The target is a CMP/dCMP-type deaminase domain-containing protein from Strongyloidoidea.

Target sequence: MSNDYLPHFMDEAFILAEEAYEKLEVPVGCVFVYKNEIVGRGFNDVNRTKNPTRHAEMVAYDEVREWCKNKNMKIEDIATSLELYVTLEPCIMCASAMTQLGIQKIIFAASNERFGGIHSVSNASNYGPTRNSCLIFSNIDEERAISLLRKFYDRENVKAPEEKRKIKKDNSTVSEN

Starting minibinder sequence: QGFTSEELAIITLRTMGGLSKEEAEEYIKKMIEYAKNDDYESQKKLMDEVVKKRNLTDKKKENFYDFMWGLADYLKEQ

All structures here are computed models of target and binder together, and every binding outcome is a prediction drawn from them, not a measurement.

Step 1 flags F67R with Y74F as probably binding far more loosely than the starting design, the first template. Both positions lie in the binder's fourth helix, where Phe67 rests against the target's Pro52, Thr53 and Met93, and Tyr74 against its Asn51. The variant cannot be placed reliably on the target, so its contacts are unknown. A charged arginine plausibly suits that largely nonpolar patch poorly, but the loss of the tyrosine hydroxyl may also count.

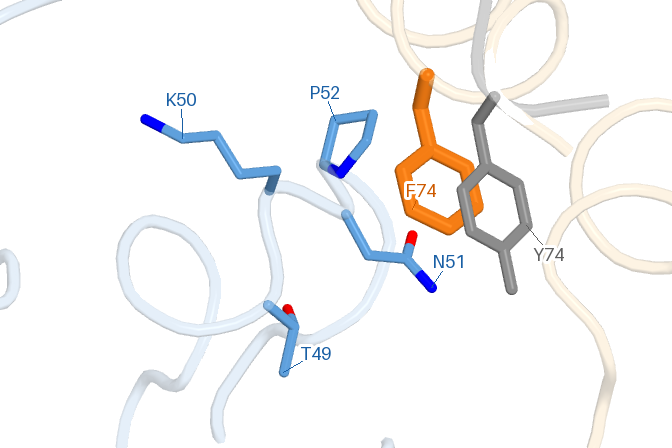
Y74F beside target residues Thr49, Lys50, Asn51 and Pro52, with the old side chain gray, the new one orange and the target's residues blue. Only one of the repeated predictions is pictured each time, with dashes for its possible hydrogen bonds; the description keeps to bonds found in a majority of the models.

In step 2, the F3H and Y74F variant is predicted to bind the target much worse. Phe3, in the binder's opening loop, sits among the target's Met58, Tyr61, Ala97 and Leu101, a hydrophobic pocket for which histidine is probably too polar. Again no dependable pose emerges. Y74F is common to both steps, so it could be responsible for much of either result.

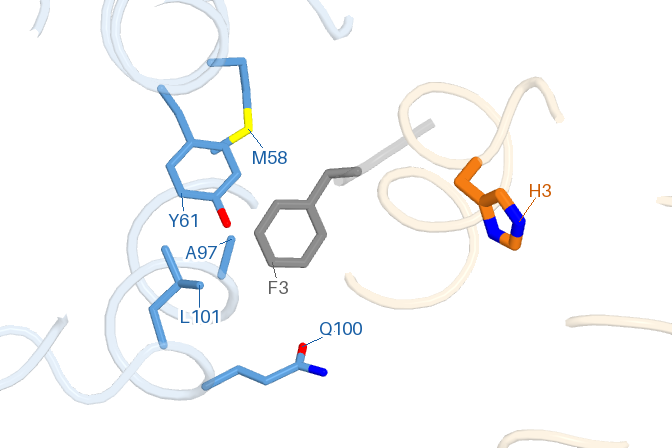
F3H laid onto the earlier design's pose, near target residues Met58, Tyr61, Ala97 and Leu101.

The summary for step 3, S5A with L8E, is a large predicted setback. In the template's first helix, Ser5 hydrogen-bonds to the target's Asn51 and Thr53, while Leu8 nestles against its Thr53, Met58 and Met93. Alanine has no hydroxyl to offer, and glutamate would put a charge between two methionines. Either could explain why the model finds no convincing placement.

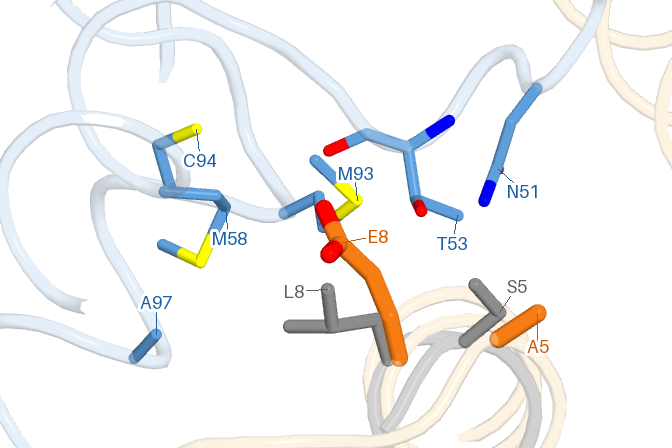
L8E and S5A laid onto the earlier design's pose, near target residues Asn51, Thr53, Met58 and Met93.

Step 4 marks F3Y with Y74T as probably far looser than the template. The binding arrangement is too uncertain to read contacts from. Tyrosine would add a hydroxyl to the greasy pocket that holds the binder's Phe3, and threonine removes the ring that lay against the target's Asn51. The template stays unchanged.

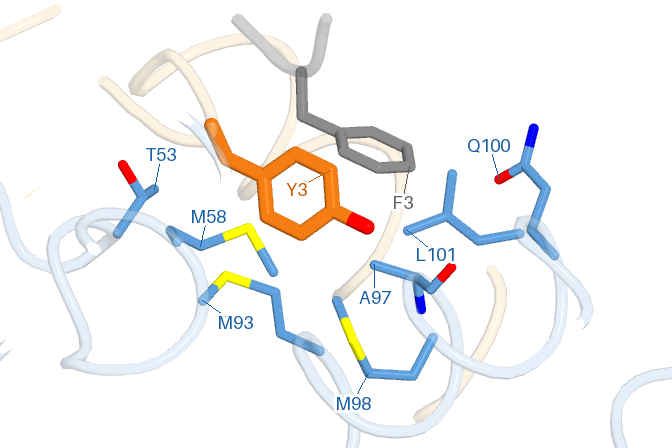
F3Y laid onto the earlier design's pose, near target residues Met58, Ala97, Gln100 and Leu101.

In step 5, the K59D and N63F variant is expected to bind much better. Both mutations are in the fourth helix. Where Asn63 met only the target's Phe115, Phe63 also reaches its Cys91 and Ile92, which suggests that the ring fills a hydrophobic site the amide left open. Asp59 keeps the lysine's contact with the target's Arg114 and adds its Val121. Removing a positive charge beside an arginine may help, although no salt bridge appears from Asp59.

Elsewhere, the binder's Ile11 settles against the target's Ser96 and Gln100, and its Thr15 closes on Ser96, while its Phe67 leaves the target's Pro52. The two mutations share the credit and both enter the template.

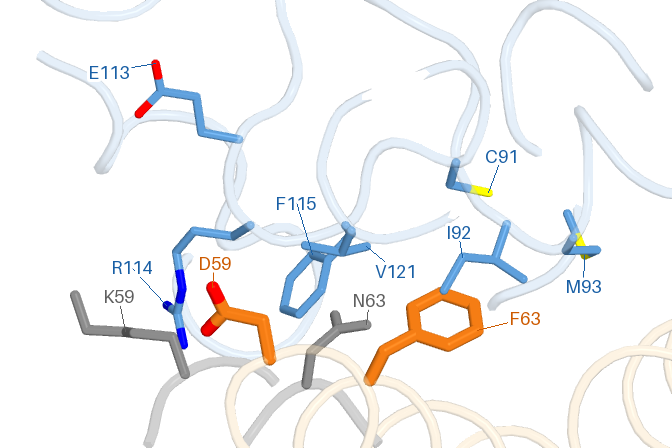
N63F and K59D among target residues Cys91, Ile92, Arg114, Phe115 and Val121.

Step 6, T15A with Y27F, comes out as a predicted improvement. Thr15, in the first helix, hydrogen-bonded to the target's Ser96 and lay against its Tyr127, and alanine retains only the Tyr127 contact. Position 27, in the second helix, has no consistent contact with the target in either form. The binder's Phe67 and Leu71 now touch the target's Pro52, so the binder may be seating slightly differently, but the local contacts do not explain the gain. Both mutations are carried forward.

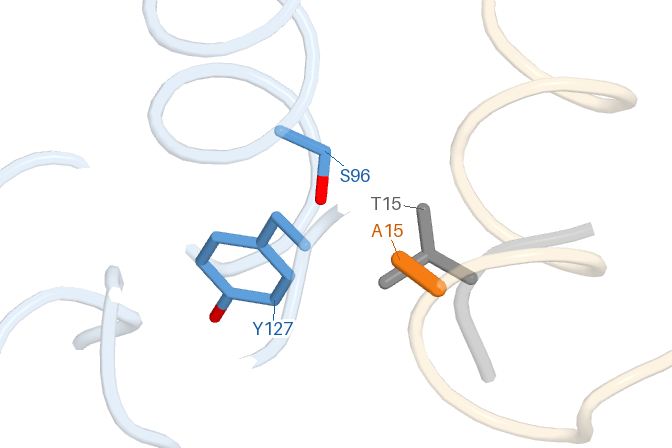
T15A beside target residues Ser96 and Tyr127.

Step 7 flags F3W with F67N as probably binding far more weakly than the template. Trp3 still fits against the target's Met58, Tyr61 and Ala97, exchanging Leu101 for Met98. Asn67, however, holds none of the phenylalanine's contacts with the target's Pro52, Thr53 and Met93. That vacated patch is the more visible damage, though the bulkier tryptophan may carry a cost too.

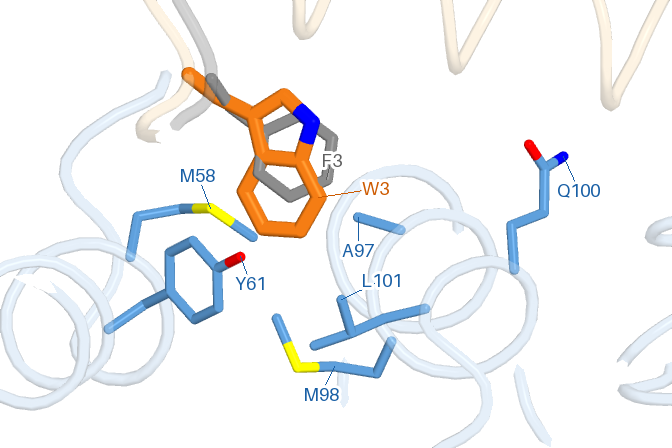
F3W among target residues Met58, Tyr61, Ala97, Met98 and Leu101.

In step 8, the F63L and Y74A variant is predicted to bind much worse. Leu63 touches the target's Arg114 and Phe115 but no longer reaches its Cys91 and Ile92, so hydrophobicity alone seems insufficient here. Nearby, the binder's Glu62 loses a salt bridge to the target's Arg114 and contact with its Phe115, and the binder's Asp59 parts from the target's Val121. Ala74 still meets the target's Asn51, with much less surface to offer than tyrosine.

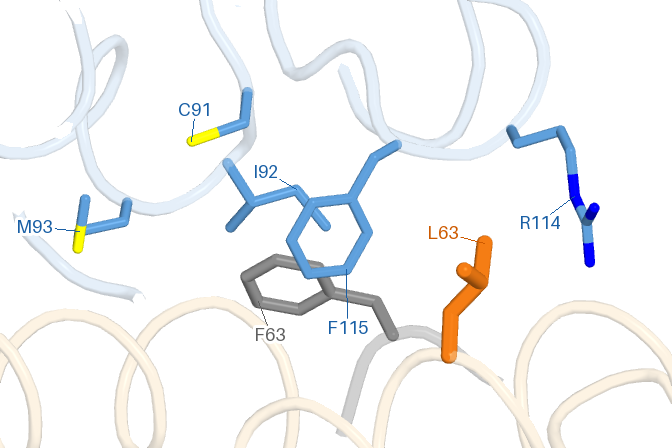
F63L among target residues Cys91, Ile92, Arg114 and Phe115.

Step 9, Q1I with L71M, amounts to a neutral change in predicted binding. At the binder's N-terminus, Ile1 keeps the backbone hydrogen bond to the target's Tyr61, adds one to its Arg65, and leans on its Ile75, Glu76 and Leu101. In the fourth helix, Met71 extends the leucine's contact with the target's Pro52 to Thr53, and Tyr74 gains a hydrogen bond to the target's Asn51. These extra contacts bring no evident benefit, perhaps because a chain end and a methionine are flexible and costly to hold still. Neither mutation is kept.

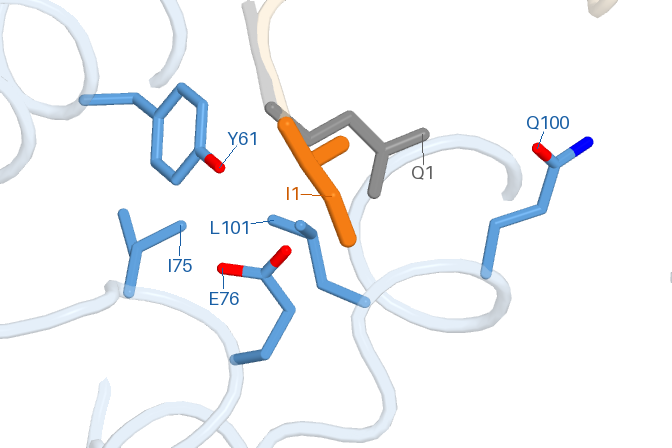
Q1I near target residues Tyr61, Ile75, Glu76 and Leu101.

Step 10 marks F3P with T12D as probably far looser than the template. Pro3 touches only the target's Tyr61, giving up Met58, Ala97 and Leu101. In the first helix, Thr12 only grazed the target's Ile92 and Met93, whereas Asp12 lies against Met93 and hydrogen-bonds to its backbone. That bond probably cannot pay for an emptied pocket and a charge in nonpolar surroundings. The binder also loses the backbone bond from Gln1 and the contacts of Ile11.

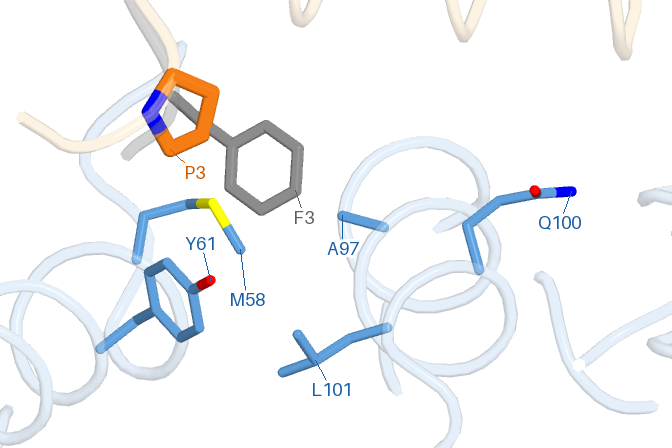
F3P near target residues Met58, Tyr61, Ala97 and Leu101.

In step 11, the F3H and F67L variant is expected to bind worse. His3 retains only the target's Tyr61, while Leu67 holds its Pro52 and Met93 but lets go of Thr53. The binder's Phe63 gains the target's Met93, but its Gln1, Ala15 and Leu71 each lose a contact. The decline is milder than with arginine or asparagine at position 67, consistent with leucine being a partial substitute, although the accompanying mutations differ.

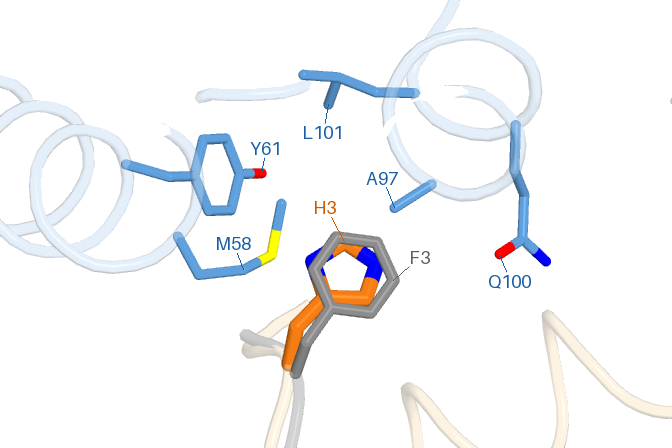
F3H near target residues Met58, Tyr61, Ala97 and Leu101.

The summary for step 12, F3V with L8Q, is a large predicted setback. The model cannot settle on a bound arrangement. In the template, Phe3 and Leu8 both touch the target's Met58 and cover adjoining hydrophobic surface. Shrinking one and making the other polar probably undermines this whole end of the interface.

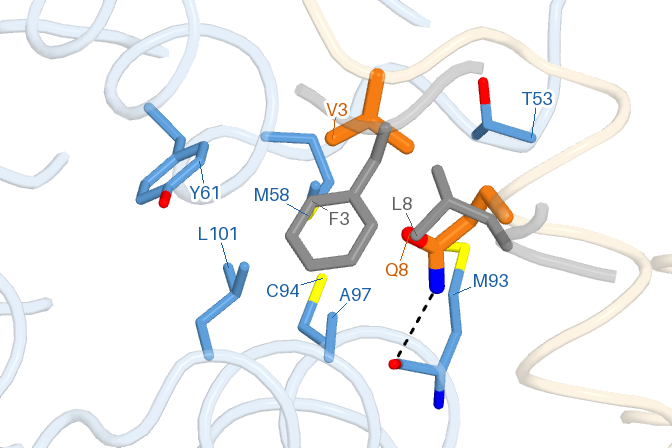
L8Q and F3V near target residues Thr53, Met58, Tyr61, Met93, Ala97 and Leu101.

Step 13 flags E62Q with Y74K as probably binding far more loosely than the template. The binder's Glu62, in the fourth helix, forms a salt bridge with the target's Arg114 and rests on its Phe115. Neutral glutamine merely brushes these residues and the target's Lys168, which suggests that the charge holds the side chain in place. Lys74 stays against the target's Asn51 and hydrogen-bonds to the backbone of its Thr49, but the binder's Leu71 loses the target's Pro52.

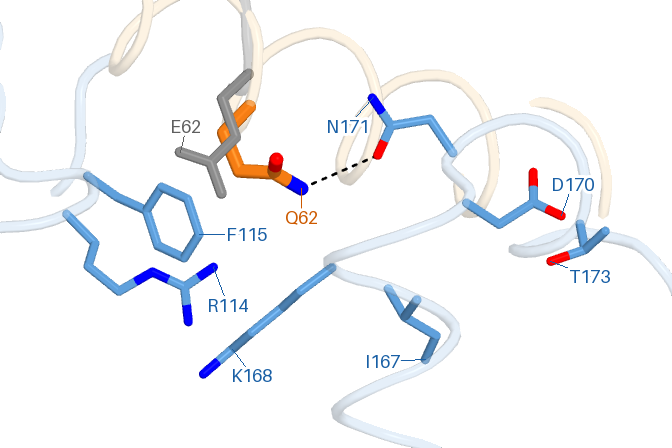
E62Q near target residues Arg114, Phe115 and Lys168.

In step 14, the I11V and F63H variant is predicted to bind much worse. Val11, one carbon smaller than isoleucine, keeps the target's Ser96 but falls short of its Gln100. His63 keeps only the target's Phe115, losing Cys91 and Ile92 just as leucine did, so a smaller, polar ring appears inadequate too. The binder's Lys60 gains contact and a backbone hydrogen bond with the target's Val121, while Asp59 loses that residue and Glu62 slips off the target's Phe115.

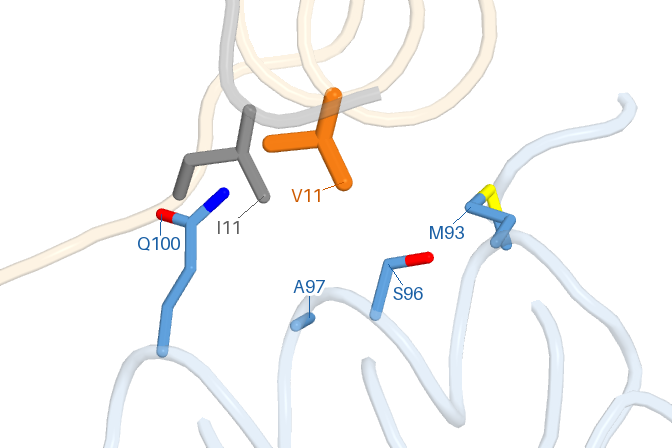
I11V near target residues Met93, Ser96, Ala97 and Gln100.

Step 15, K60E with D66V, comes out as a predicted improvement. Both sit in the fourth helix and previously made only glancing contacts. Glu60 now lies against the target's Val121 and Ser122 and hydrogen-bonds to the serine, a natural partner for a carboxylate. Val66 rests on the target's Phe115 and Asn171, and its nonpolar surface probably suits the aromatic ring better than aspartate did.

The rest of the binder adjusts as well. Gly2 gains a backbone hydrogen bond to the target's Asp62, Phe63 reaches the target's Met93, and Tyr74 its Lys50. Gln1 loses its bond to the target's Tyr61, and Phe67 and Leu71 leave the target's Pro52. Both mutations join the template, with their separate contributions unresolved.

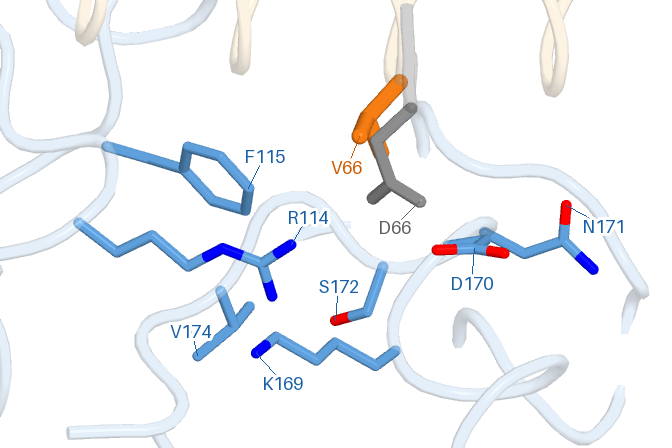
D66V near target residues Arg114, Phe115, Asn171 and Val174.

Step 16 marks V66M with Y74N as probably looser than the template. Met66 keeps the target's Phe115 but loses its Asn171. Tyr74 spanned the target's Lys50, Asn51 and Pro52, whereas Asn74 touches Asn51 and hydrogen-bonds to the Lys50 backbone. As with lysine at this position, a new backbone bond does not seem to replace the tyrosine, though the methionine may share the blame.

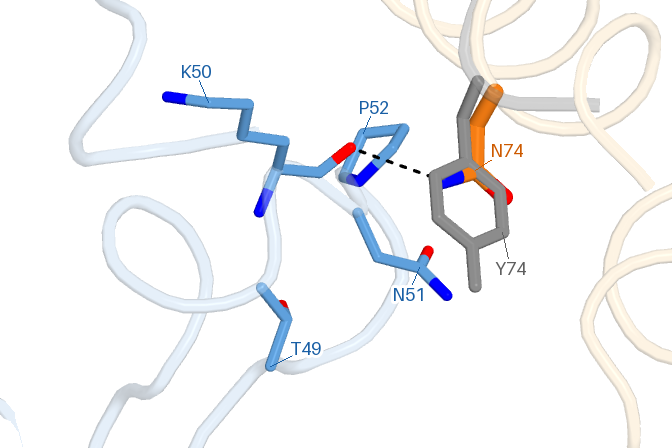
Y74N beside target residues Thr49, Lys50, Asn51 and Pro52.

In step 17, the Q1E and V66N variant is expected to bind worse. Gln1 only skimmed the target's Arg65 and Lys69, and Glu1 makes a backbone hydrogen bond to Arg65 without forming a salt bridge. Asn66 trades valine's firm contacts for a light touch on the target's Phe115 and Ser172, and the binder's Tyr74 loses the target's Pro52. Taken with aspartate and methionine, this suggests that position 66 prefers a compact hydrophobic side chain.

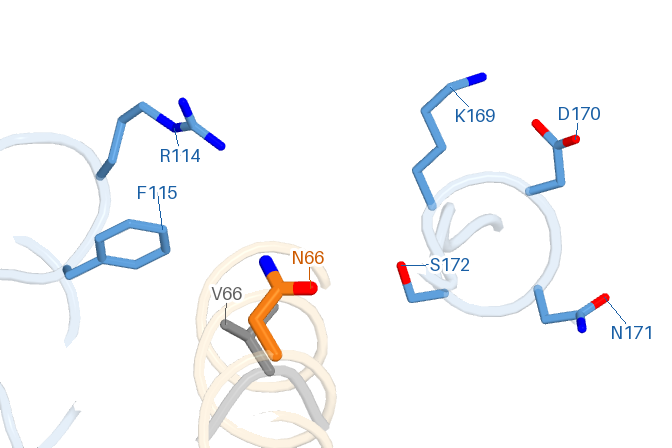
V66N near target residues Phe115, Asn171 and Ser172.

The summary for step 18, V50F with D59V, is a large predicted setback. The binder's position 50, in the third helix, makes no lasting contact with the target before or after, though a bulky ring could disturb the binder's own fold. Val59 moves from the aspartate's partner, the target's Val121, to its Phe115, and removes a negative charge near its Arg114. Further away, the binder's Gly2 loses its backbone bond and its Tyr74 loses the target's Lys50 and Pro52. These shifts do not single out a cause.

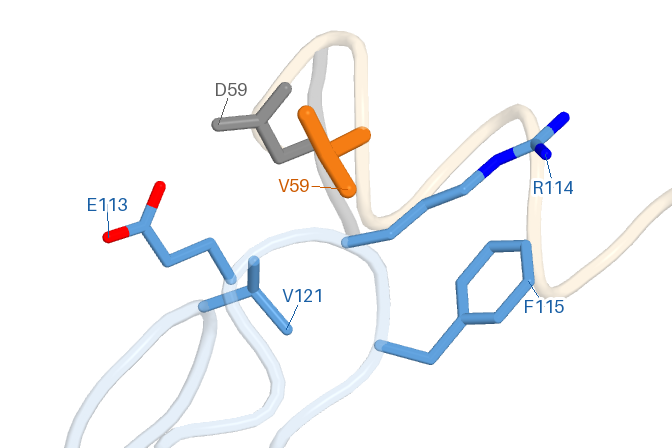
D59V near target residues Glu113, Arg114, Phe115 and Val121.

The best design is the template from step 15, which carries T15A, Y27F, K59D, K60E, N63F and D66V. It is predicted to bind far better than the starting design, and its interface is modeled with confidence.

Final sequence: QGFTSEELAIITLRAMGGLSKEEAEEFIKKMIEYAKNDDYESQKKLMDEVVKKRNLTDDEKEFFYVFMWGLADYLKEQ

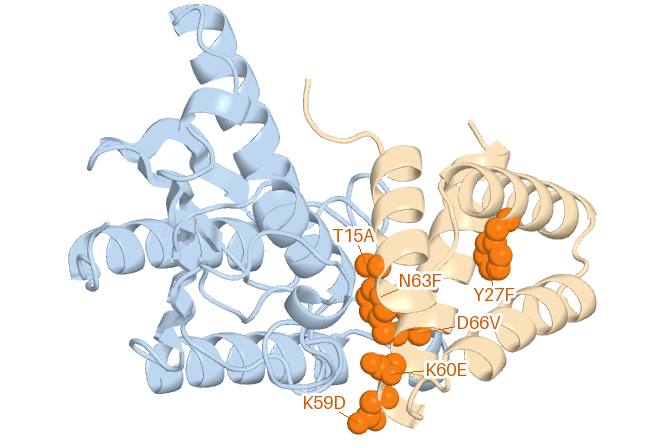
The whole final complex, with the target pale blue, the binder pale orange and the side chains that differ from the start shown as orange spheres.

Against this target, the predictions favor a band of well-fitted hydrophobic side chains, with the caution that every mutation was tested as one of a pair. The binder's Phe3 sits against the target's Tyr61, Ala97 and Leu101, and its Leu8 against the target's Thr53, Met58 and Met93. Its Phe63 covers the target's Cys91, Ile92, Met93 and Phe115, and its Phe67 the target's Thr53 and Met93. Binder residues Ile11, Ala15 and Met16 extend the band over the target's Ser96, Gln100, Tyr127 and Ile92, and a compact Val66 suits the target's Phe115.

Around that band, the predictions favor acidic side chains at binder positions 59, 60 and 62, with Glu60 bonded to the target's Ser122 and Glu62 paired with its Arg114. They also favor keeping the binder's Ser5 for its hydrogen bonds to the target's Asn51 and Thr53, and its Tyr74 along the target's loop from Lys50 to Pro52. Every variant that replaces the binder's Phe3, Leu8, Phe63, Phe67 or Tyr74 is predicted to bind worse, even when the substitute is another aromatic residue. The models therefore argue against resizing these anchors, putting polar or charged groups into the hydrophobic band, or giving up close packing for an isolated hydrogen bond.